The surface this antibody covers is largely helical, with acidic side chains set among nonpolar ones and a few loop residues alongside. It belongs to a PqqD family protein from Bacteroidales.

Target sequence: MRIKEGFKLRTVGNEYIVTGEGLGQVDFNKLIALNASAAYLWQQVEGQEFDESILAGLLAGKYDINAVIASQDAKDIIAEWLAAGIIE

Starting antibody Fv: VH: QVQLVQSGAEVKKPGASVKVSCKASGYTFTDASMHWVRQAPGQGLEWMGRIHPDGGLIKYAPRLQDRVTMTRDTSTSTVYMELSSLRSEDTAVYYCARQYFGDGFDYWGQGTTVTVSS VL: DVVMTQSPLSLPVTLGQPASISCKSSQSLLPGDGIIFLHWFQQRPGQSPRRLIYKASNRTSGVPDRFSGSGSGTDFTLKISRVEAEDVGVYYCMQDYQFPLTFGQGTRLEIK

Predicted structure:
């Protein structure tokens, strides 16, 4: 899996927002909010190939959670990114 | 000294929502996850979900995921649990509980009684 | 879901006598790294739960040494070597190995 081209992560105050830029301009009507753990993963894997195991390892390291819990949290984030059309 | 101080008792009608707060003190708020656990009268403990105070790692119990929302406010070191579409079966004491380094729940709030009645 | 089964559910004990509470999980709580994701809580009448034992056998600071935990895999035990009046309450085991986190039904300890 990888993050599709044309998406940019932006920090606005204490919030994380993904904007689509596929038409040469920012579409402020199509904003995707990320929570802190999703934003962390984005920053680590943007521009790279990744799978659930890579994301789970990153979460386990950042949050000091067990591997089974980390895998479940990673699956939730992948499902959200798939549903939002962010990853391929 | 770690403390978790919860908001006061609530009486609600079926179909309403309730939002319970849990204010943390005595530690760095973002160092530990916060869980919510409820206990119906005379019953055991039921895990409801978890939030990390950075706003990530939100996970809800499958039985409640359609009705529960957990949020936080870092400026007040407070976690919130909101339960919507209340039913009489939601009558319970609601606890917040801190999880530090996977060692179970080392500190618990005092509990918040939510009563749902016609 | 991991089902946690406690026995007995009611435990009347004479002051000064030992007590033993069993907790069984529907699947192993011992992953390959040797860490056991099983914890014990005490709830005194009218109070919030408090952690007694974490990771099967580690006593929480301030918990009397008459409390001990043991077990591995699926079978776990909480022991009280000499029951005191302050030990009255309900005891719960909990797993945090996988979602959803689950508790045993509770064991009510009472003085005869």
């Amino acid at each position: 899996m990888r993050i599709k081209e044309g998406f940019k992560l932006r920090t606005v105050g204490n919030e994380y927002i993904v904007t689509g830029e596929g038409l040469g301009q920012v579409d402020f009507n199509k904003l995707i909010a990320l929570n802190a753990s999703a934003a962390y993963l984005w920053q680590q894997v943007e521009g790279q190939e990744f799978d659930e195991s890579i994301l789970a390892g990153l979460l386990a390291g950042k949050y000091d959670i067990n591997a089974v819990i980390a895998s479940q949290d990673a699956k939730d984030i992948i499902a959200e990114w798939l549903a939002a059309g962010i990853i391929e | 000294q770690v403390q978790l101080v919860q908001s006061g008792a609530e009486v609600k009608k079926p179909g309403a929502s309730v939002k319970v707060s849990c204010k943390a003190s005595g530690y760095t708020f973002t160092d530990a996850s916060m869980h919510w656990v409820r206990q119906a009268p005379g019953q055991g403990l039921e895990w409801m979900g978890r939030i990390h105070p950075d706003g990530g790692l939100i996970k809800y119990a499958p039985r409640l995921q359609d009705r529960v929302t957990m949020t936080r406010d870092t400026s007040t070191s407070t976690v919130y649990m909101e339960l919507s579409s209340l039913r009489s079966e939601d009558t319970a004491v609601y606890y917040c509980a801190r999880q530090y380094f996977g060692d179970g729940f080392d500190y618990w709030g005092q509990g918040t009684t939510v009563t749902v009645s016609s | 879901d991991v089902v946690m089964t406690q026995s007995p559910l009611s435990l009347p004990v004479t002051l000064g006598q030992p007590a033993s509470i069993s907790c069984k999980s529907s699947q192993s709580l011992l992953p390959g790294d040797g860490i056991i994701f099983l914890h014990w809580f005490q709830q005194r009448p009218g109070q919030s739960p408090r952690r007694l034992i974490y990771k099967a056998s580690n006593r929480t600071s301030g918990v009397p040494d008459r409390f001990s935990g043991s077990g591995s895999g699926t079978d776990f035990t909480l022991k009280i070597s000499r029951v005191e009046a302050e030990d009255v309450g309900v005891y719960y085991c909990m797993q945090d190995y996988q979602f959803p986190l689950t508790f045993g039904q509770g064991t009510r300890l009472e003085i005869k």

All structures and outcomes described here come from computation, and none has been checked in the laboratory. Residues are numbered sequentially along each chain, not by an antibody scheme. Antibody residues are marked VH or VL, and the rest belong to the target.

What does VL F99→Y do in CDR-L3, where the phenylalanine rests against target I69 and Q72? Predicted binding is essentially unchanged, so the starting design remains the running best. Tyrosine keeps those contacts and adds a hydrogen bond to D73 and a backbone hydrogen bond with Q72. The new bonds may only repay the cost of taking polar groups out of water.

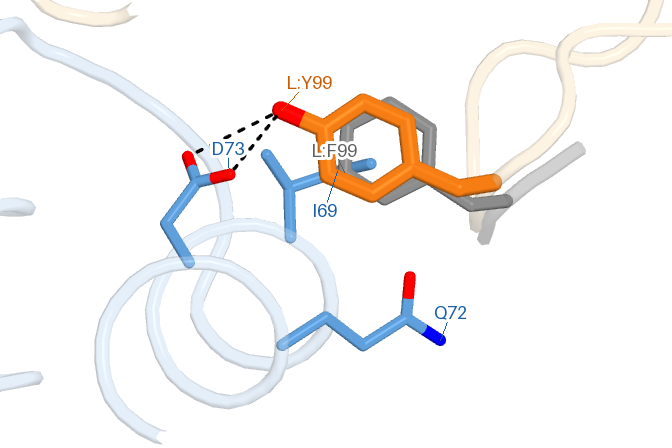
VL F99→Y beside target I69, Q72 and D73, with the old side chain gray, the new one orange and target residues blue. These views use one predicted model apiece and draw its polar contacts as dashes; the text counts only contacts that most of the models share.

VH D54 in CDR-H2 touches target A36 and Y63 and hydrogen-bonds to the latter; how does VH D54→V fare? This variant is predicted to bind far worse and is dropped. It has no reliable bound structure to inspect, but valine's side chain cannot form hydrogen bonds, so losing the polar link to Y63 is a plausible cause.

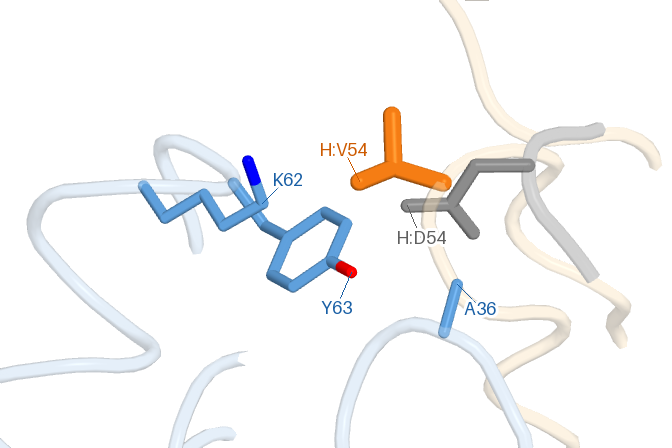
VH D54→V, overlaid on the earlier design's pose, with target A36, K62 and Y63.

What follows from VH R50→Y, at a CDR-H2 arginine that forms a salt bridge with target D73? The edit is expected to hurt badly, and arginine stays. The variant cannot be placed on the target with confidence. Tyrosine is uncharged, so it probably leaves the acidic D73 without a suitable partner.

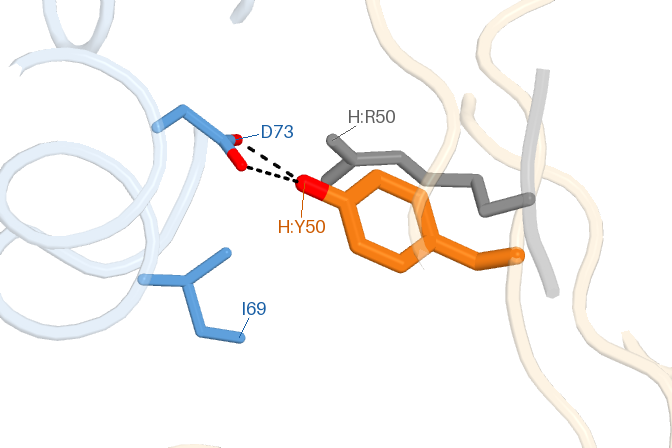
VH R50→Y with target I69 and D73.

In CDR-H3, VH F101 lies against target D64; what is the effect of VH F101→G? Predicted binding is improved, and this variant becomes the running best. Glycine hardly reaches D64. A bulky nonpolar ring may have been a poor neighbor for a carboxylate that favors water, or glycine may let the loop settle more comfortably.

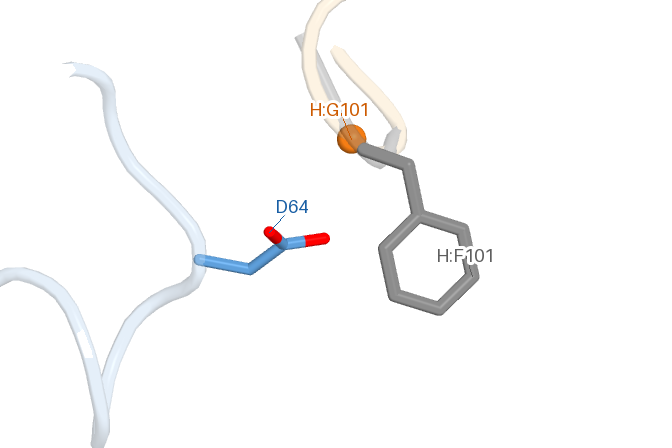
VH F101→G next to target D64.

How does VH G56→N play out in CDR-H2, where glycine only grazes target N35, A36 and S37? It is computed to be strongly unfavorable and is not kept. No dependable pose emerges, so contacts cannot explain the result. Glycine needs little room and allows unusual backbone angles, either of which might matter in this design.

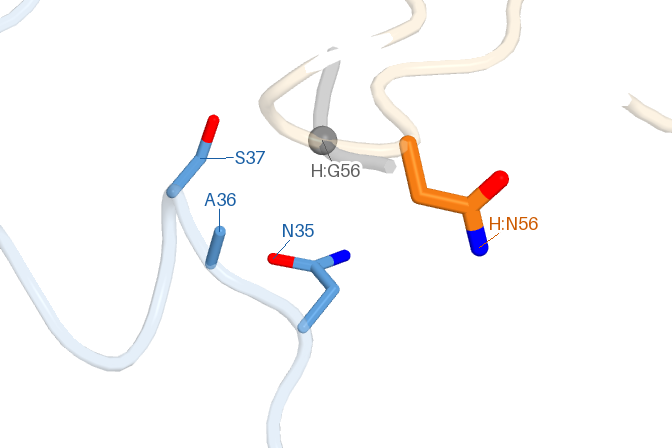
VH G56→N with target N35, A36 and S37.

VH G102 in CDR-H3 has no consistent contact with the target; what comes of VH G102→K? The edit is expected to help, and it joins VH F101→G in the running best. Lysine lies along target D64 and I65 and forms a salt bridge with D64. The likely benefit is a long, positively charged side chain reaching an acidic loop residue.

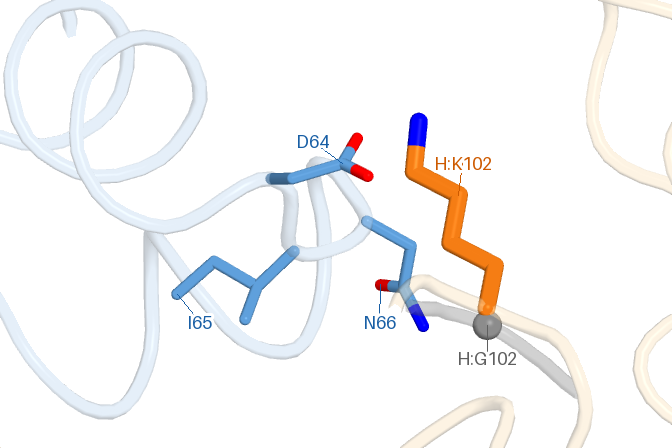
VH G102→K with target D64, I65 and N66.

With VH K102 in place, what does VH G56→N do at the glycine that brushes target N35, A36 and S37? This time it is predicted to be tolerated, though the running best keeps glycine. Asparagine makes a backbone hydrogen bond with N35, and its neighbors rearrange. VH D54 loses A36 and trades its hydrogen bond to Y63 for one involving backbone, while bonding to S37 passes from VH L57 to VH G55. These gains and losses may roughly cancel.

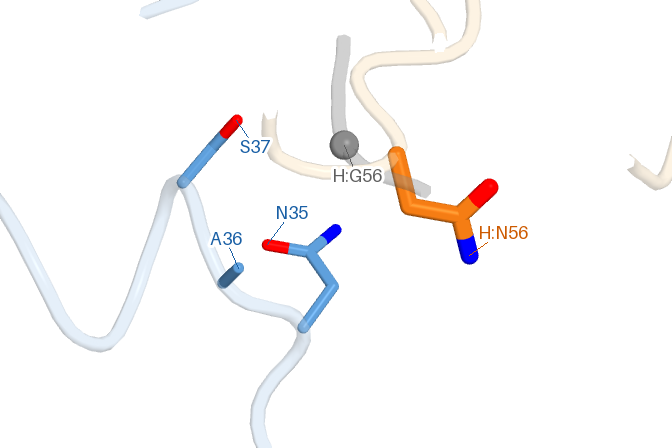
VH G56→N beside target N35, A36 and S37.

What happens with VH H52→I, where the CDR-H2 histidine sits against target Y63? Predicted binding stays about level, and histidine is retained. Isoleucine also contacts Y63, suggesting that either side chain can supply the packing. The loop's contacts shift as well: VH G55 gains backbone bonds to A36 and S37, VH L57 loses its bond to S37, and VH D54 leaves A36 and switches to a backbone hydrogen bond with Y63.

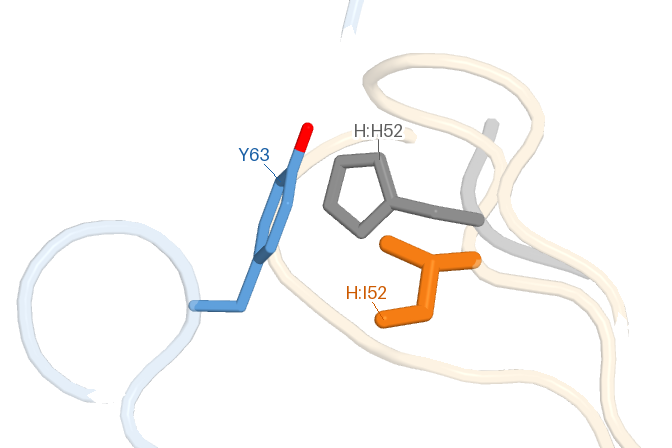
VH H52→I next to target Y63.

VL L101 in CDR-L3 makes only glancing contact with target I69; how does VL L101→I compare? The edit is computed to be neutral and is not carried forward. Isoleucine has no persistent target contact, so this position probably contributes too little for a change in branching to register.

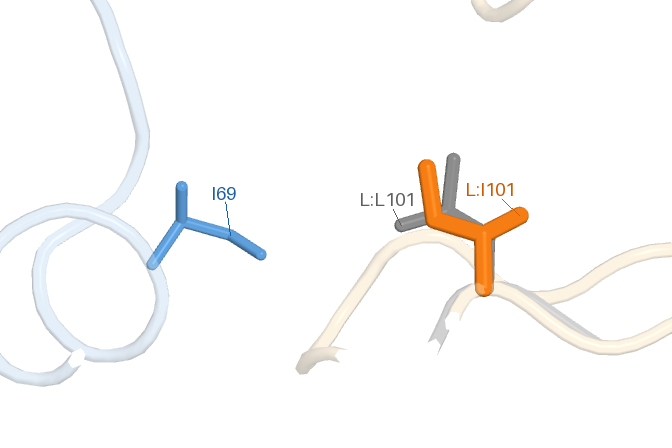
VL L101→I with target I69.

What about VH K102→R, given that the lysine touches target I65 and forms a salt bridge with D64? The variant is predicted to bind about equally well, so lysine remains. Arginine preserves these interactions and also reaches N66. The positive charge near D64, which both residues provide, seems to matter more than the extra contact.

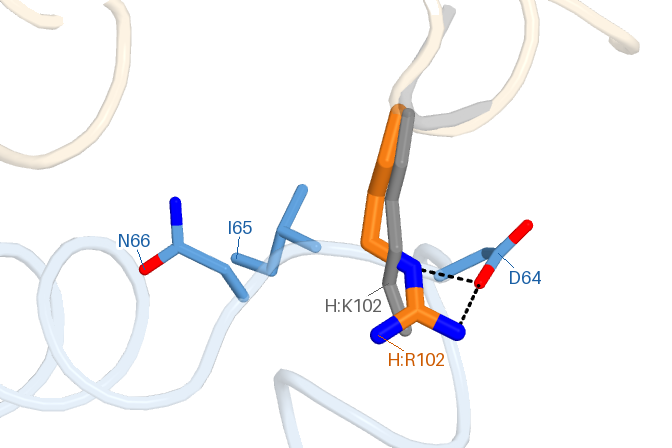
VH K102→R with target D64, I65 and N66.

VH L57 in CDR-H2 lies against target S37, Y63 and D73, with a backbone hydrogen bond to S37; what does VH L57→Q bring? It is predicted to be advantageous and enters the running best. Glutamine keeps the S37 bond and the D73 contact, gives up packing against S37 and Y63, hydrogen-bonds to N35 and reaches I77. Nearby, VH G55 gains a backbone-to-backbone bond with A36 as VH D54 loses contact with that residue. An amide probably suits this partly polar patch better than leucine's nonpolar tip.

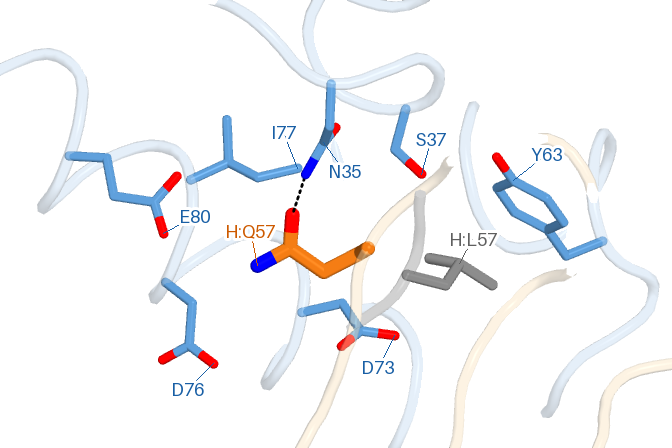
VH L57→Q among target N35, S37, Y63, D73, D76, I77 and E80.

How does the design respond to VH D54→F, when the aspartate both touches and hydrogen-bonds to target Y63? Predicted binding is sharply reduced, and aspartate is kept. As with valine, the bound arrangement is uncertain. Both a small and a large nonpolar replacement fare poorly, which points to the loss of aspartate's polar character more than to size alone.

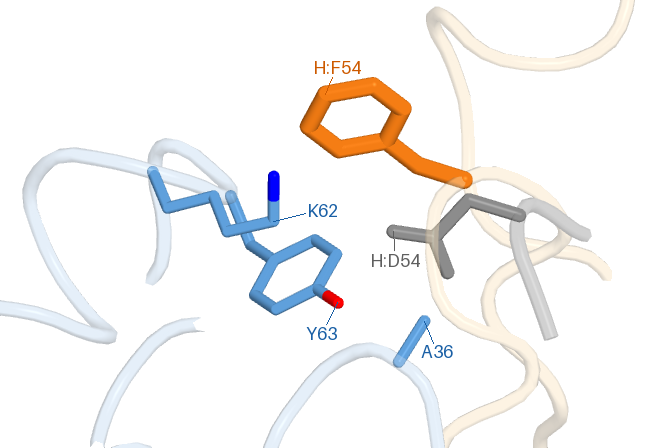
VH D54→F, overlaid on the earlier design's pose, with target A36, K62 and Y63.

Now that VH Q57 is its neighbor, VH G56 lightly touches target N35, A36, S37 and Y63; what does VH G56→N do here? It is predicted to be severely damaging, so the running best stands. Asparagine presses against S37, while VH G55 loses its bond to A36 and VH Q57 loses its bonds to N35 and S37. Making room for a side chain apparently disturbs the loop, at a cost that depends on the rest of the design.

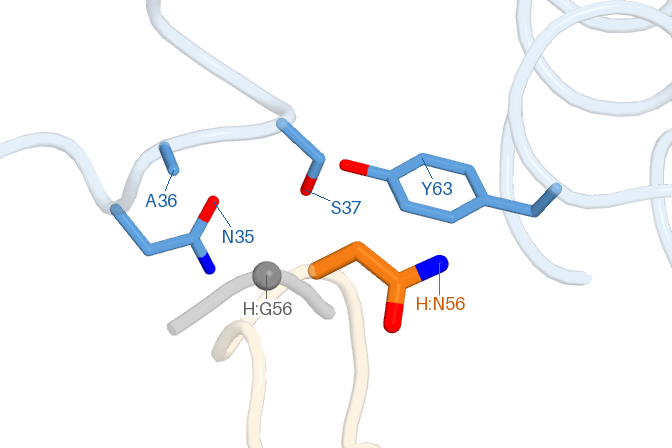
VH G56→N with target N35, A36, S37 and Y63.

What is the result of VH G55→E, at a CDR-H2 glycine whose backbone bonds to that of target A36? The variant is predicted to bind much worse and is set aside. Glutamate keeps that bond and adds a backbone hydrogen bond with N35, so the contacts do not account for the loss. Backbone strain or added negative charge near an acidic target could be responsible.

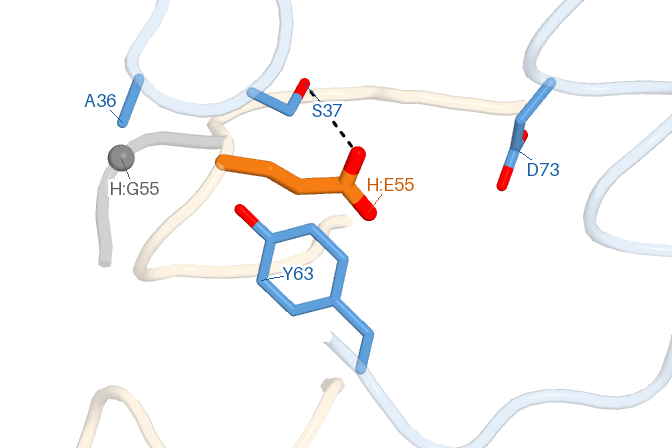
VH G55→E with target A36, S37, Y63 and D73.

In CDR-L1, VL F37 leans on target N66; where does VL F37→Y lead? Predicted binding is much the same, and phenylalanine stays. Tyrosine meets N66 too, suggesting that the shared ring does the work and the hydroxyl adds little.

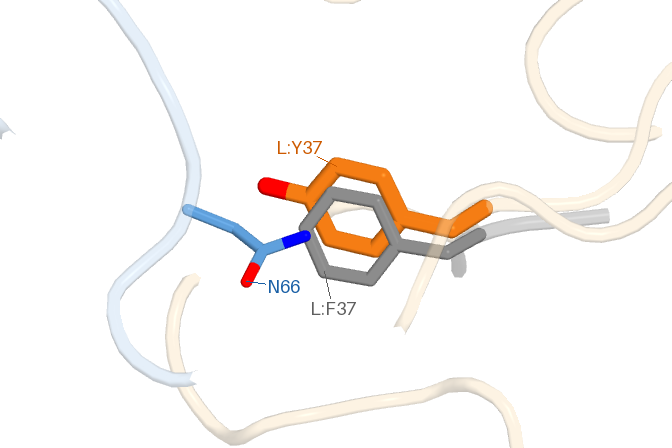
VL F37→Y next to target N66.

How does VH G56→D fare at the glycine that skims target N35, A36, S37 and Y63? It is computed to be highly unfavorable and is not adopted. Aspartate makes a backbone hydrogen bond with N35, but the bonds from VH D54 to Y63 and from VH Q57 to S37 disappear. As with asparagine, the side chain seems to unsettle its neighbors' interactions.

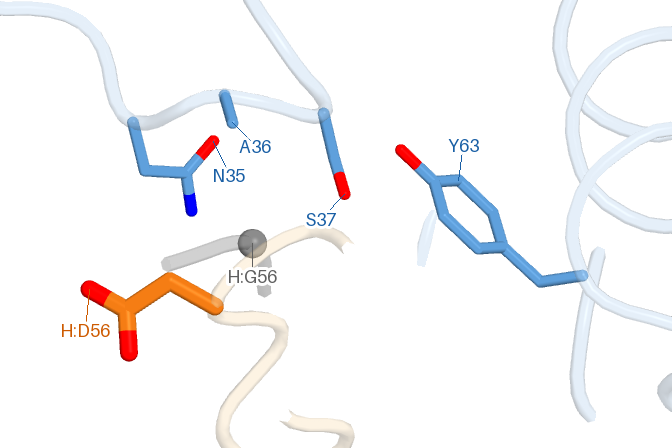
VH G56→D with target N35, A36, S37 and Y63.

The best design overall carries VH F101→G, VH G102→K and VH L57→Q. It is predicted to bind far better than the start, and its interface is modelled with confidence.

Final design: VH: QVQLVQSGAEVKKPGASVKVSCKASGYTFTDASMHWVRQAPGQGLEWMGRIHPDGGQIKYAPRLQDRVTMTRDTSTSTVYMELSSLRSEDTAVYYCARQYGKDGFDYWGQGTTVTVSS VL: DVVMTQSPLSLPVTLGQPASISCKSSQSLLPGDGIIFLHWFQQRPGQSPRRLIYKASNRTSGVPDRFSGSGSGTDFTLKISRVEAEDVGVYYCMQDYQFPLTFGQGTRLEIK

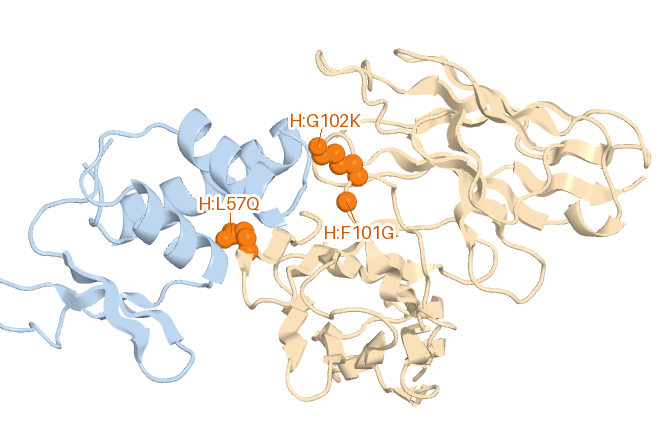
The whole final complex, with the target pale blue, the antibody pale orange and the side chains that differ from the start as orange spheres.

Against this target, the predictions favor positive side chains facing the acidic residues: VH R50 at D73, VH K59 at D76 (a pairing no variant tests), and lysine or arginine at VH position 102 for D64. Beside that last pairing, glycine is preferred to phenylalanine at VH position 101.

CDR-H2 carries much of the modelled interface. Target Y63 is best served by the hydrogen-bonding VH D54, with histidine or isoleucine supplying packing at VH position 52. The stretch from N35 to S37 favors glutamine at VH position 57 and glycines at VH positions 55 and 56. Phenylalanine and tyrosine serve about equally at VL positions 37 and 99, covering N66, I69 and Q72, while the unedited VL D96 and VL Y97 make backbone hydrogen bonds with N66.

The predictions argue against nonpolar replacements for VH D54, tyrosine in place of VH R50, and acidic residues at VH G55 or VH G56. Asparagine at VH position 56 is neutral at best. An added hydrogen bond is not enough to improve predicted binding, especially when neighboring residues lose theirs.